Designing a minibinder against a stress-response A/B barrel domain

The binder covers a mostly helical surface of a stress-response A/B barrel domain-containing protein from flowering plants (Mesangiospermae). Small nonpolar side chains mingle there with glutamates and other polar groups, next to a few strand residues. The binder, a 70-residue minibinder, meets this surface with its first and third helices.

Target sequence: MEEAKGLVKHVLLAKFKDSTPPDQIEELIKGYANLVNLVPPMKAFHWGKDVSIENMHQGFTHVFESTFESVEGIAEYVSHPAHVEFANLFLPHLEKVIVFDYKPITVHL

Starting binder sequence: SREEEEKRVNREIMSGIYSIDKKGTLKEAEEALAKYEDLARRVAPSFSSVRNAQIERGLGVLRFIIRKLQ

Backbone model:
Amino acid sequence: MEEAKGLVKHVLLAKFKDSTPPDQIEELIKGYANLVNLVPPMKAFHWGKDVSIENMHQGFTHVFESTFESVEGIAEYVSHPAHVEFANLFLPHLEKVIVFDYKPITVHL
Amino acid sequence: SREEEEKRVNREIMSGIYSIDKKGTLKEAEEALAKYEDLARRVAPSFSSVRNAQIERGLGVLRFIIRKLQ
């Protein structure tokens, strides 16, 4: 097994509050993506909605994936002023959230 | 309001961590951790679960910084 060097994935699973309309969710997601431009350690951003049919999503509806080069980069991101202001706007719209950070490992079979 | 107090507390904690991450000493980081753990305990009963998780995320970052400085 081989770990991807200089690669850390920051994964956020979210359920938005019912009171947050879809157009506001779209605006929030654009703000999230824009952190790539404002926060140097954040190298990439992707997101998606759950499309599972197995009913194991536990109510989470959205996934947000960000790419960093190190855990130190994530530490800088968490306290970065641009992220702090965005998080203050974003989190009130969440009913629940899970964050999971991992270093990808490639399995060579 | 509670929401505004939640935002203010988050800004206070994160700005302290940001400064320490850039140029803090081990002693400064340890003192900040004690201060912010106390603040987190004081606000936890009145803050939302998502906001309390956000604060614990900040404390986790600060503990990481302390390990790096040791």
């Amino acid at each position: 097994m081989e770990e991807a060097k200089g690669l850390v994935k920051h994964v956020l699973l979210a359920k938005f509050k019912d009171s947050t309309p879809p157009d506001q969710i779209e605006e929030l997601i654009k703000g999230y993506a824009n952190l790539v431009n404002l926060v140097p350690p954040m190298k990439a951003f992707h997101w998606g909605k759950d499309v599972s049919i197995e009913n194991m999503h536990q109510g989470f509806t959205h996934v947000f994936e960000s790419t960093f080069e190190s855990v130190e980069g994530i530490a800088e991101y968490v306290s970065h002023p641009a992220h702090v202001e965005f998080a203050n706007l974003f989190l009130p719209h969440l009913e629940k959230v899970i964050v999971f950070d991992y270093k990808p490992i490639t399995v060579h079979l | 309001s509670r929401e505004e107090e939640e935002k203010r507390v988050n800004r206070e904690i994160m700005s302290g961590i940001y400064s320490i991450d850039k140029k803090g000493t081990l002693k400064e980081a340890e003192e900040a951790l004690a201060k912010y753990e106390d603040l987190a305990r004081r606000v936890a009963p009145s803050f939302s679960s998502v906001r309390n998780a956000q604060i614990e995320r900040g404390l986790g970052v600060l503990r990481f910084i302390i390990r790096k400085l040791q």

All structures and binding changes here are computed, and none is confirmed by experiment. Residues numbered above 70 belong to the target, as does His10; all others named belong to the binder. Each variant is built on and compared with the working design, the best so far.

Relative to the starting binder, K7V+D21H+F64V is predicted to strongly disfavor complex formation. On helix 1, Val7 still touches target Asn88 but lacks the backbone hydrogen bond of Lys7, while His21 sits closer against Glu76 than aspartate does. On helix 3, Phe64 covers Val71, Glu72 and Ala75, and valine seems too short to reach them. The working design stays.

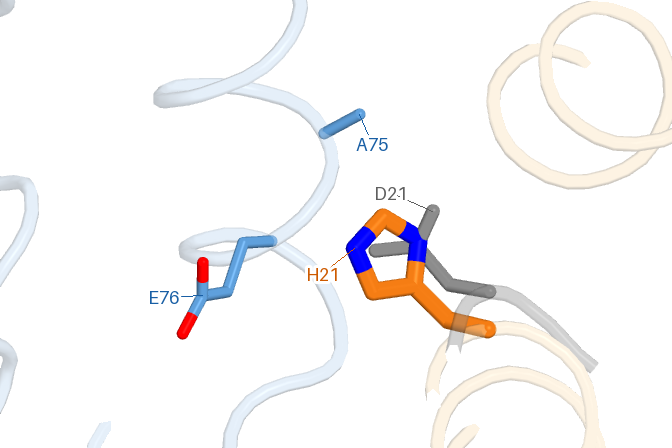
D21H beside target Ala75 and Glu76, with the old side chain gray, the new one orange and target residues blue. Each close-up shows one of several predicted models, with close polar atoms joined by dashes; the description keeps to bonds found in a majority of the models.

If Y18W+R57K is introduced, binding is expected to improve. Trp18 keeps the tyrosine's contacts with target Ser79, His80 and Pro81, and its larger ring also reaches Glu76. Lys57, on helix 3, still leans on Val78 but gives up the arginine's hydrogen bond to His10. The broader ring may explain the gain, though the edits are not separated. Both enter the working design.

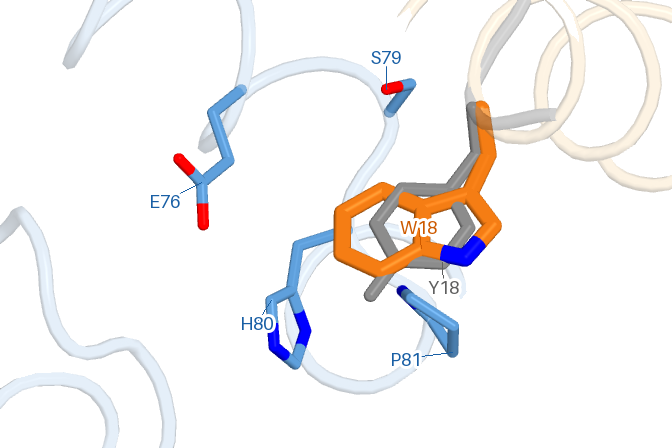
Y18W with target Glu76, Ser79, His80 and Pro81.

I17L+W18F weakens predicted binding. Leu17 only grazes target Ser79, against which isoleucine rests. Phe18 no longer reaches Glu76, and nearby Lys22 loses a salt bridge to that glutamate. Both edits preserve nonpolar character, so shape and reach probably matter here. Neither is kept.

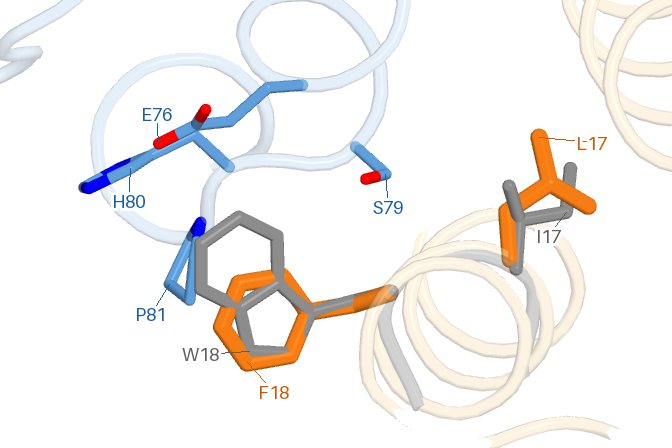
W18F and I17L near target Glu76, Ser79, His80 and Pro81.

Carrying N10R+I17V, the binder is predicted to attach much less firmly. No reliable bound arrangement emerges, so the new contacts are unknown. In the working design, Asn10 hydrogen-bonds to target Asn88 and Ile17 touches Ser79. Arginine may fit poorly where a short amide serves, and valine offers less surface. The variant is dropped.

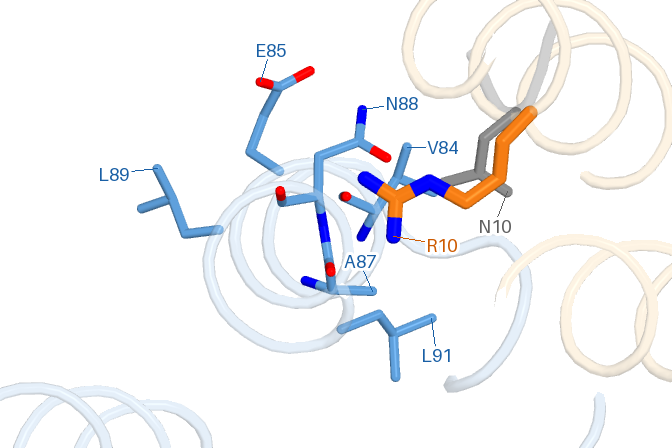
N10R, laid onto the earlier design's pose, among target Val84, Glu85, Ala87, Asn88, Leu89 and Leu91.

With K7R+V50G+F64L, the modelled binder holds the target far less firmly. Arg7 touches target Asn88 without the backbone hydrogen bond. Glycine removes the helix 3 side chain that meets Leu91 and Val97, and Leu64 merely brushes Ala75. Lys57 gains a salt bridge to Asp101, which apparently cannot offset the lost nonpolar contact. Nothing carries forward.

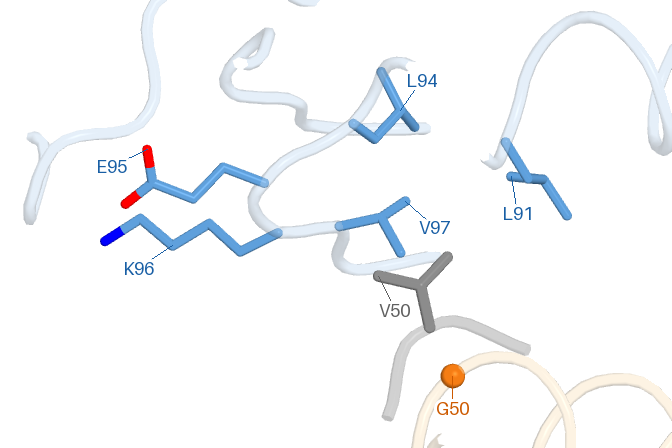
V50G facing target Leu91, Leu94, Glu95, Lys96 and Val97.

Relative to the working design, E3D+K57P+F64L is predicted to strongly disfavor the complex. The shorter Asp3 hardly reaches target Pro92, and Leu64 meets Val71 and Glu72 but misses Ala75. Pro57 still touches Val78, but proline lacks the backbone NH that a helix needs. Distortion of helix 3 could explain why Val50 leaves Val97 and Arg51 loses its hydrogen bond to Asn88. These edits are discarded.

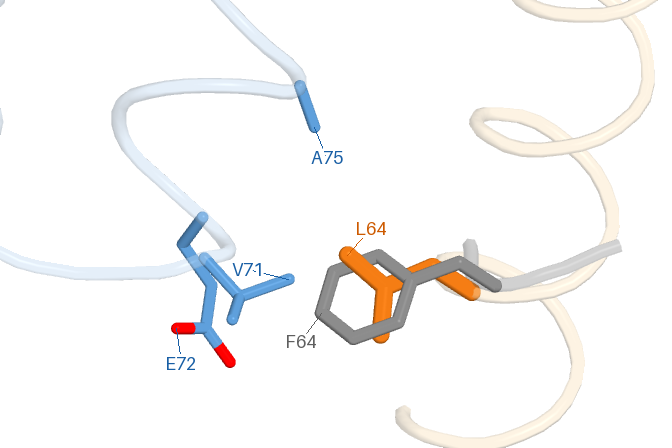
F64L beside target Val71, Glu72 and Ala75.

If R11H+M14L+I17R is introduced, predicted binding weakens sharply. The model finds no dependable placement for the binder. The edits replace a stripe along helix 1: Arg11 pairs with target Glu85, Met14 lies across Val78, Ser79 and Val84, and Ile17 meets Ser79. Histidine is shorter than arginine and mostly neutral, leucine is branched, and Arg17 adds charge, so any could contribute. The working design stands.

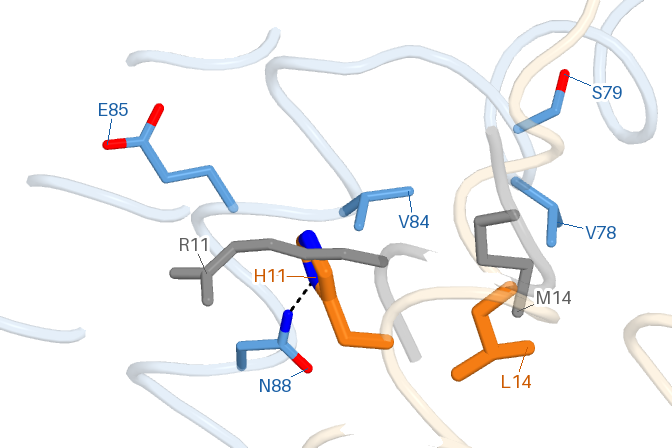
M14L and R11H with target Val78, Ser79, Val84, Glu85 and Asn88.

W18Y+R51M+K57R improves computed binding. Tyr18 gives up the ring contact with target Glu76, while Arg57 recovers the hydrogen bond to His10. Met51, on helix 3, only skims Asn88, to which Arg51 hydrogen-bonds. This becomes the working design. Because two edits restore starting residues, it differs from the start by R51M alone, which isolates that edit as a predicted gain over the starting binder. The contacts do not explain why.

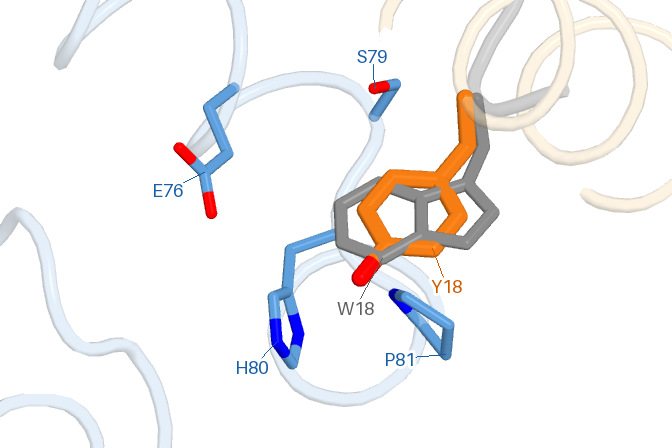
W18Y next to target Glu76, Ser79, His80 and Pro81.

Carrying K7A+E31A+E56Q, the binder is expected to attach about as firmly as before. Ala7 retains both the contact and the backbone hydrogen bond with target Asn88, suggesting that the long lysine side chain is dispensable. Positions 31, on helix 2, and 56, on helix 3, have no lasting target contact before or after. The edits are not adopted.

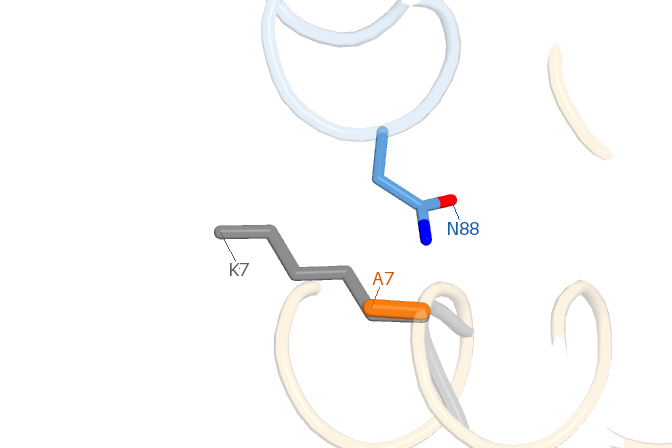
K7A beside target Asn88.

With D21F+K27A, the modelled binder holds the target about as firmly. Phe21 settles against target Ala75 and Glu76, which aspartate scarcely touches, and position 27 on helix 2 stays out of the interface. Added contact evidently need not bring a predicted gain. The working design is unchanged.

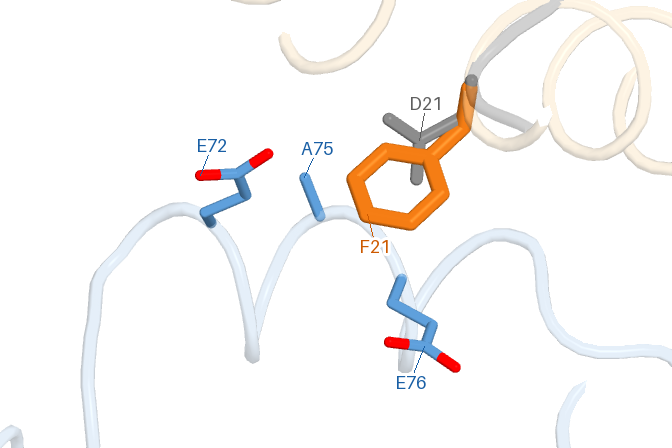
D21F near target Glu72, Ala75 and Glu76.

Relative to the working design, R11E+V50D+K68A is predicted to disfavor complex formation severely. No trustworthy pose is found. Glu11 reverses the charge facing target Glu85, Asp50 brings a charge to the site of nonpolar Leu91, Leu94 and Val97, and Ala68 cannot make the lysine's salt bridge from helix 3 to Glu72. Each is a plausible cost, and none is kept.

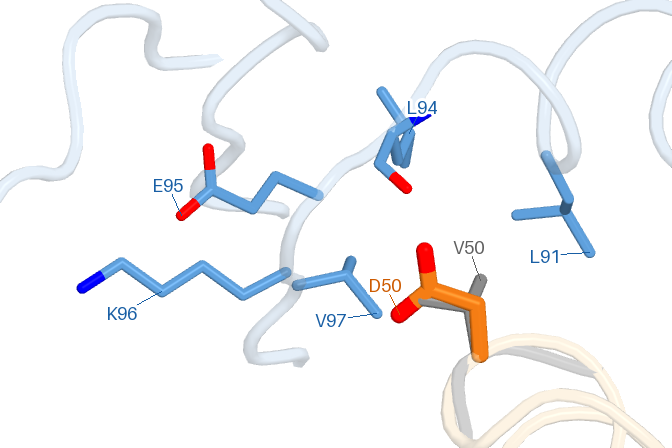
V50D, laid onto the earlier design's pose, with target Leu91, Leu94, Glu95, Lys96 and Val97.

If N10Y+Y18R is introduced, binding is expected to weaken. Tyr10 trades the hydrogen bond to target Asn88 for contact with Val84 and Ala87, while Arg18 keeps the tyrosine's partners. Lys7 also loses its backbone hydrogen bond, and Met14 leaves Val78 and Ser79, as though the bulky Tyr10 shifts helix 1. The variant is set aside.

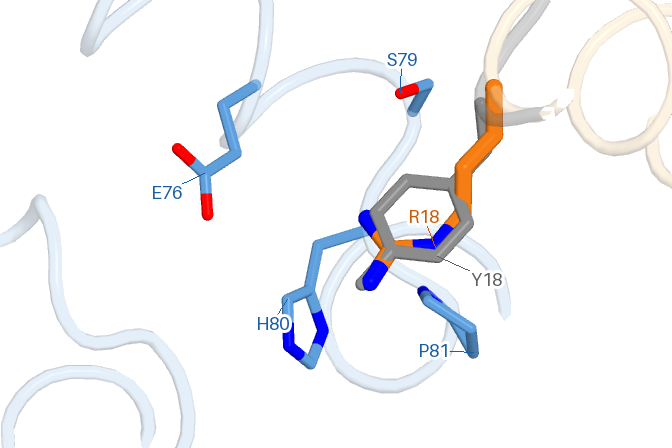
Y18R against target Glu76, Ser79, His80 and Pro81.

E3Y+K68Y weakens predicted binding. Tyr3 rests on target Pro92 as glutamate does, but Tyr68 makes no stable contact, forfeiting the lysine's packing and salt bridge with Glu72. Arg11 also lies less closely against Glu85. The missing charge pair is a likely cause, and the working design stays.

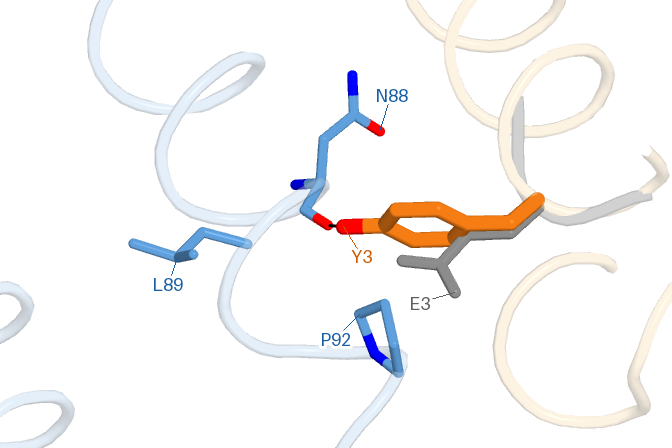
E3Y near target Asn88, Leu89 and Pro92.

Carrying E3Y+M14Q+F64W, the binder is predicted to attach far less firmly. Tyr3 keeps target Pro92 and adds a hydrogen bond to the backbone of Asn88. Gln14 retains Ser79 and Val84 but loses Val78, perhaps because an amide suits that nonpolar spot poorly. Trp64 keeps the phenylalanine's partners, yet neighboring Lys68 stops packing against Glu72. The edits are left behind.

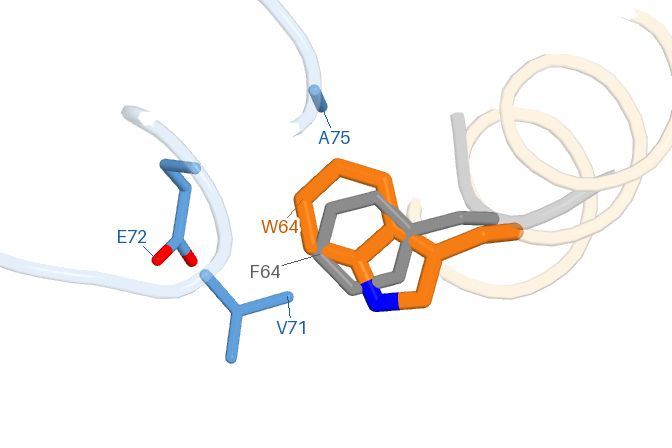
F64W with target Val71, Glu72 and Ala75.

With Y18G+R57K, the modelled binder holds the target less firmly. Gly18 loses target His80 and Pro81 and hardly meets Ser79. Lys57 again keeps Val78 without bonding to His10. Since R57K earlier accompanies a predicted gain, suspicion falls more on glycine, which removes the ring and favors helices poorly. Neither edit is retained.

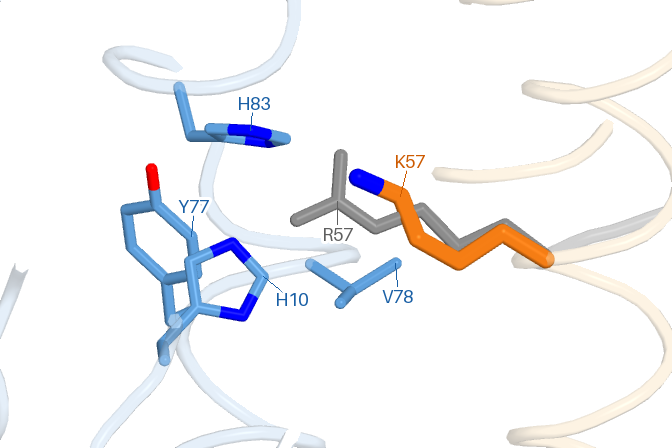
R57K among target His10, Tyr77, Val78 and His83.

Relative to the working design, R11D+R57L+F64W is predicted to disfavor complex formation. Asp11 exchanges the salt bridge with target Glu85 for a hydrogen bond to Asn88, while Lys7 loses its backbone bond there. Leu57 keeps Val78 but cannot bond to His10. Trp64 holds its patch, again with Lys68 no longer packed against Glu72. Val50 gains contact with Lys96, but the lost polar pairings seem to count for more. The working design stands.

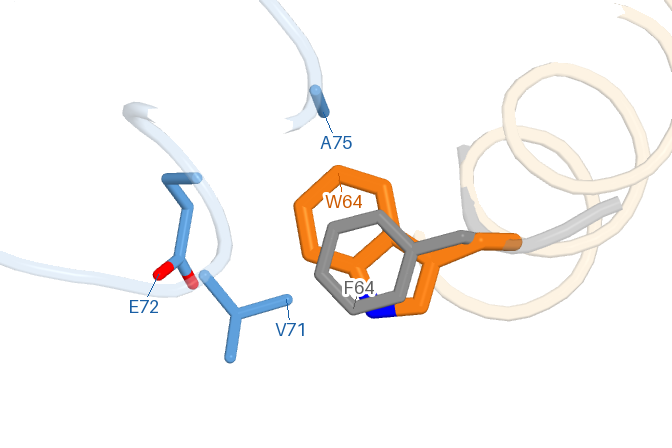
F64W facing target Val71, Glu72 and Ala75.

If N10Q+R11M is introduced, predicted binding weakens greatly. Gln10 preserves the hydrogen bond to target Asn88 and adds contact with Val84, but uncharged Met11 finds no steady partner. Glu3 leaves Pro92 and Lys7 loses its backbone hydrogen bond, suggesting that this end of helix 1 loosens. The variant is not adopted.

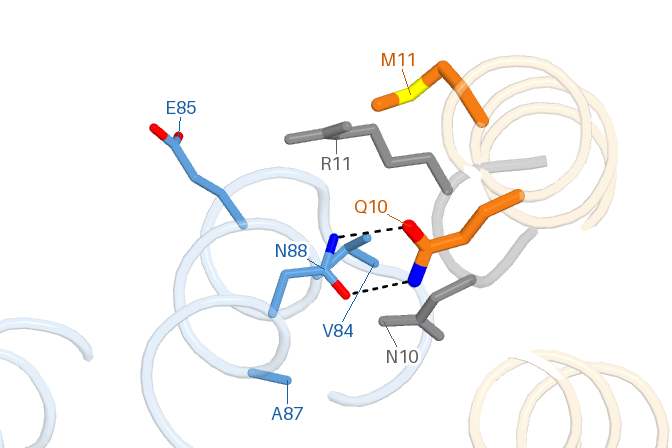
N10Q and R11M beside target Val84, Glu85, Ala87 and Asn88.

The best design overall is the one produced by W18Y+R51M+K57R, which amounts to the starting binder with R51M. Its interface is modelled with confidence, and it is predicted to bind better than the start.

Final binder sequence: SREEEEKRVNREIMSGIYSIDKKGTLKEAEEALAKYEDLARRVAPSFSSVMNAQIERGLGVLRFIIRKLQ

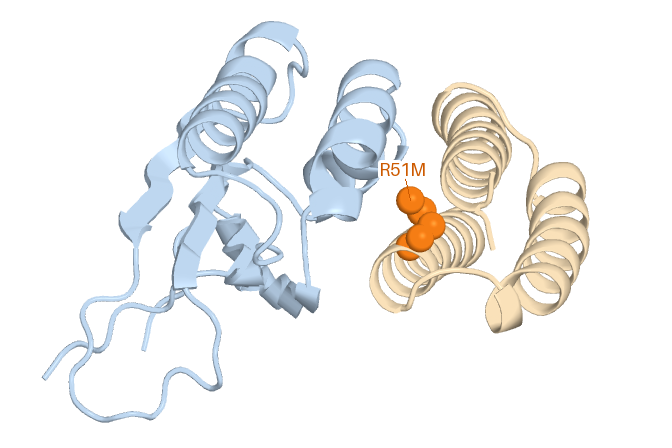
The whole final complex, with the target pale blue, the binder pale orange and the side chain that differs from the start as orange spheres.

The predictions favor a binder that covers the target's nonpolar patches and answers its glutamates with positive charge, although grouped edits leave most individual contributions uncertain. On helix 1, that means a short amide at position 10 for target Asn88, arginine at 11 for Glu85, methionine at 14 across Val78 and Val84, isoleucine at 17 against Ser79, and tyrosine or tryptophan at 18 over His80 and Pro81. Lys22 pairs with Glu76, while positions 7 and 21 appear to allow some variation.

On helix 3, the predictions favor valine at 50 for target Leu91, Leu94 and Val97, methionine over arginine at 51, arginine or lysine at 57 against Val78, phenylalanine at 64 over Val71, Glu72 and Ala75, and lysine at 68 for Glu72. They argue against glycine or proline at these helical contacts, an acid at 50, bulky residues at 10, and removing the positive charge at 11 or 68.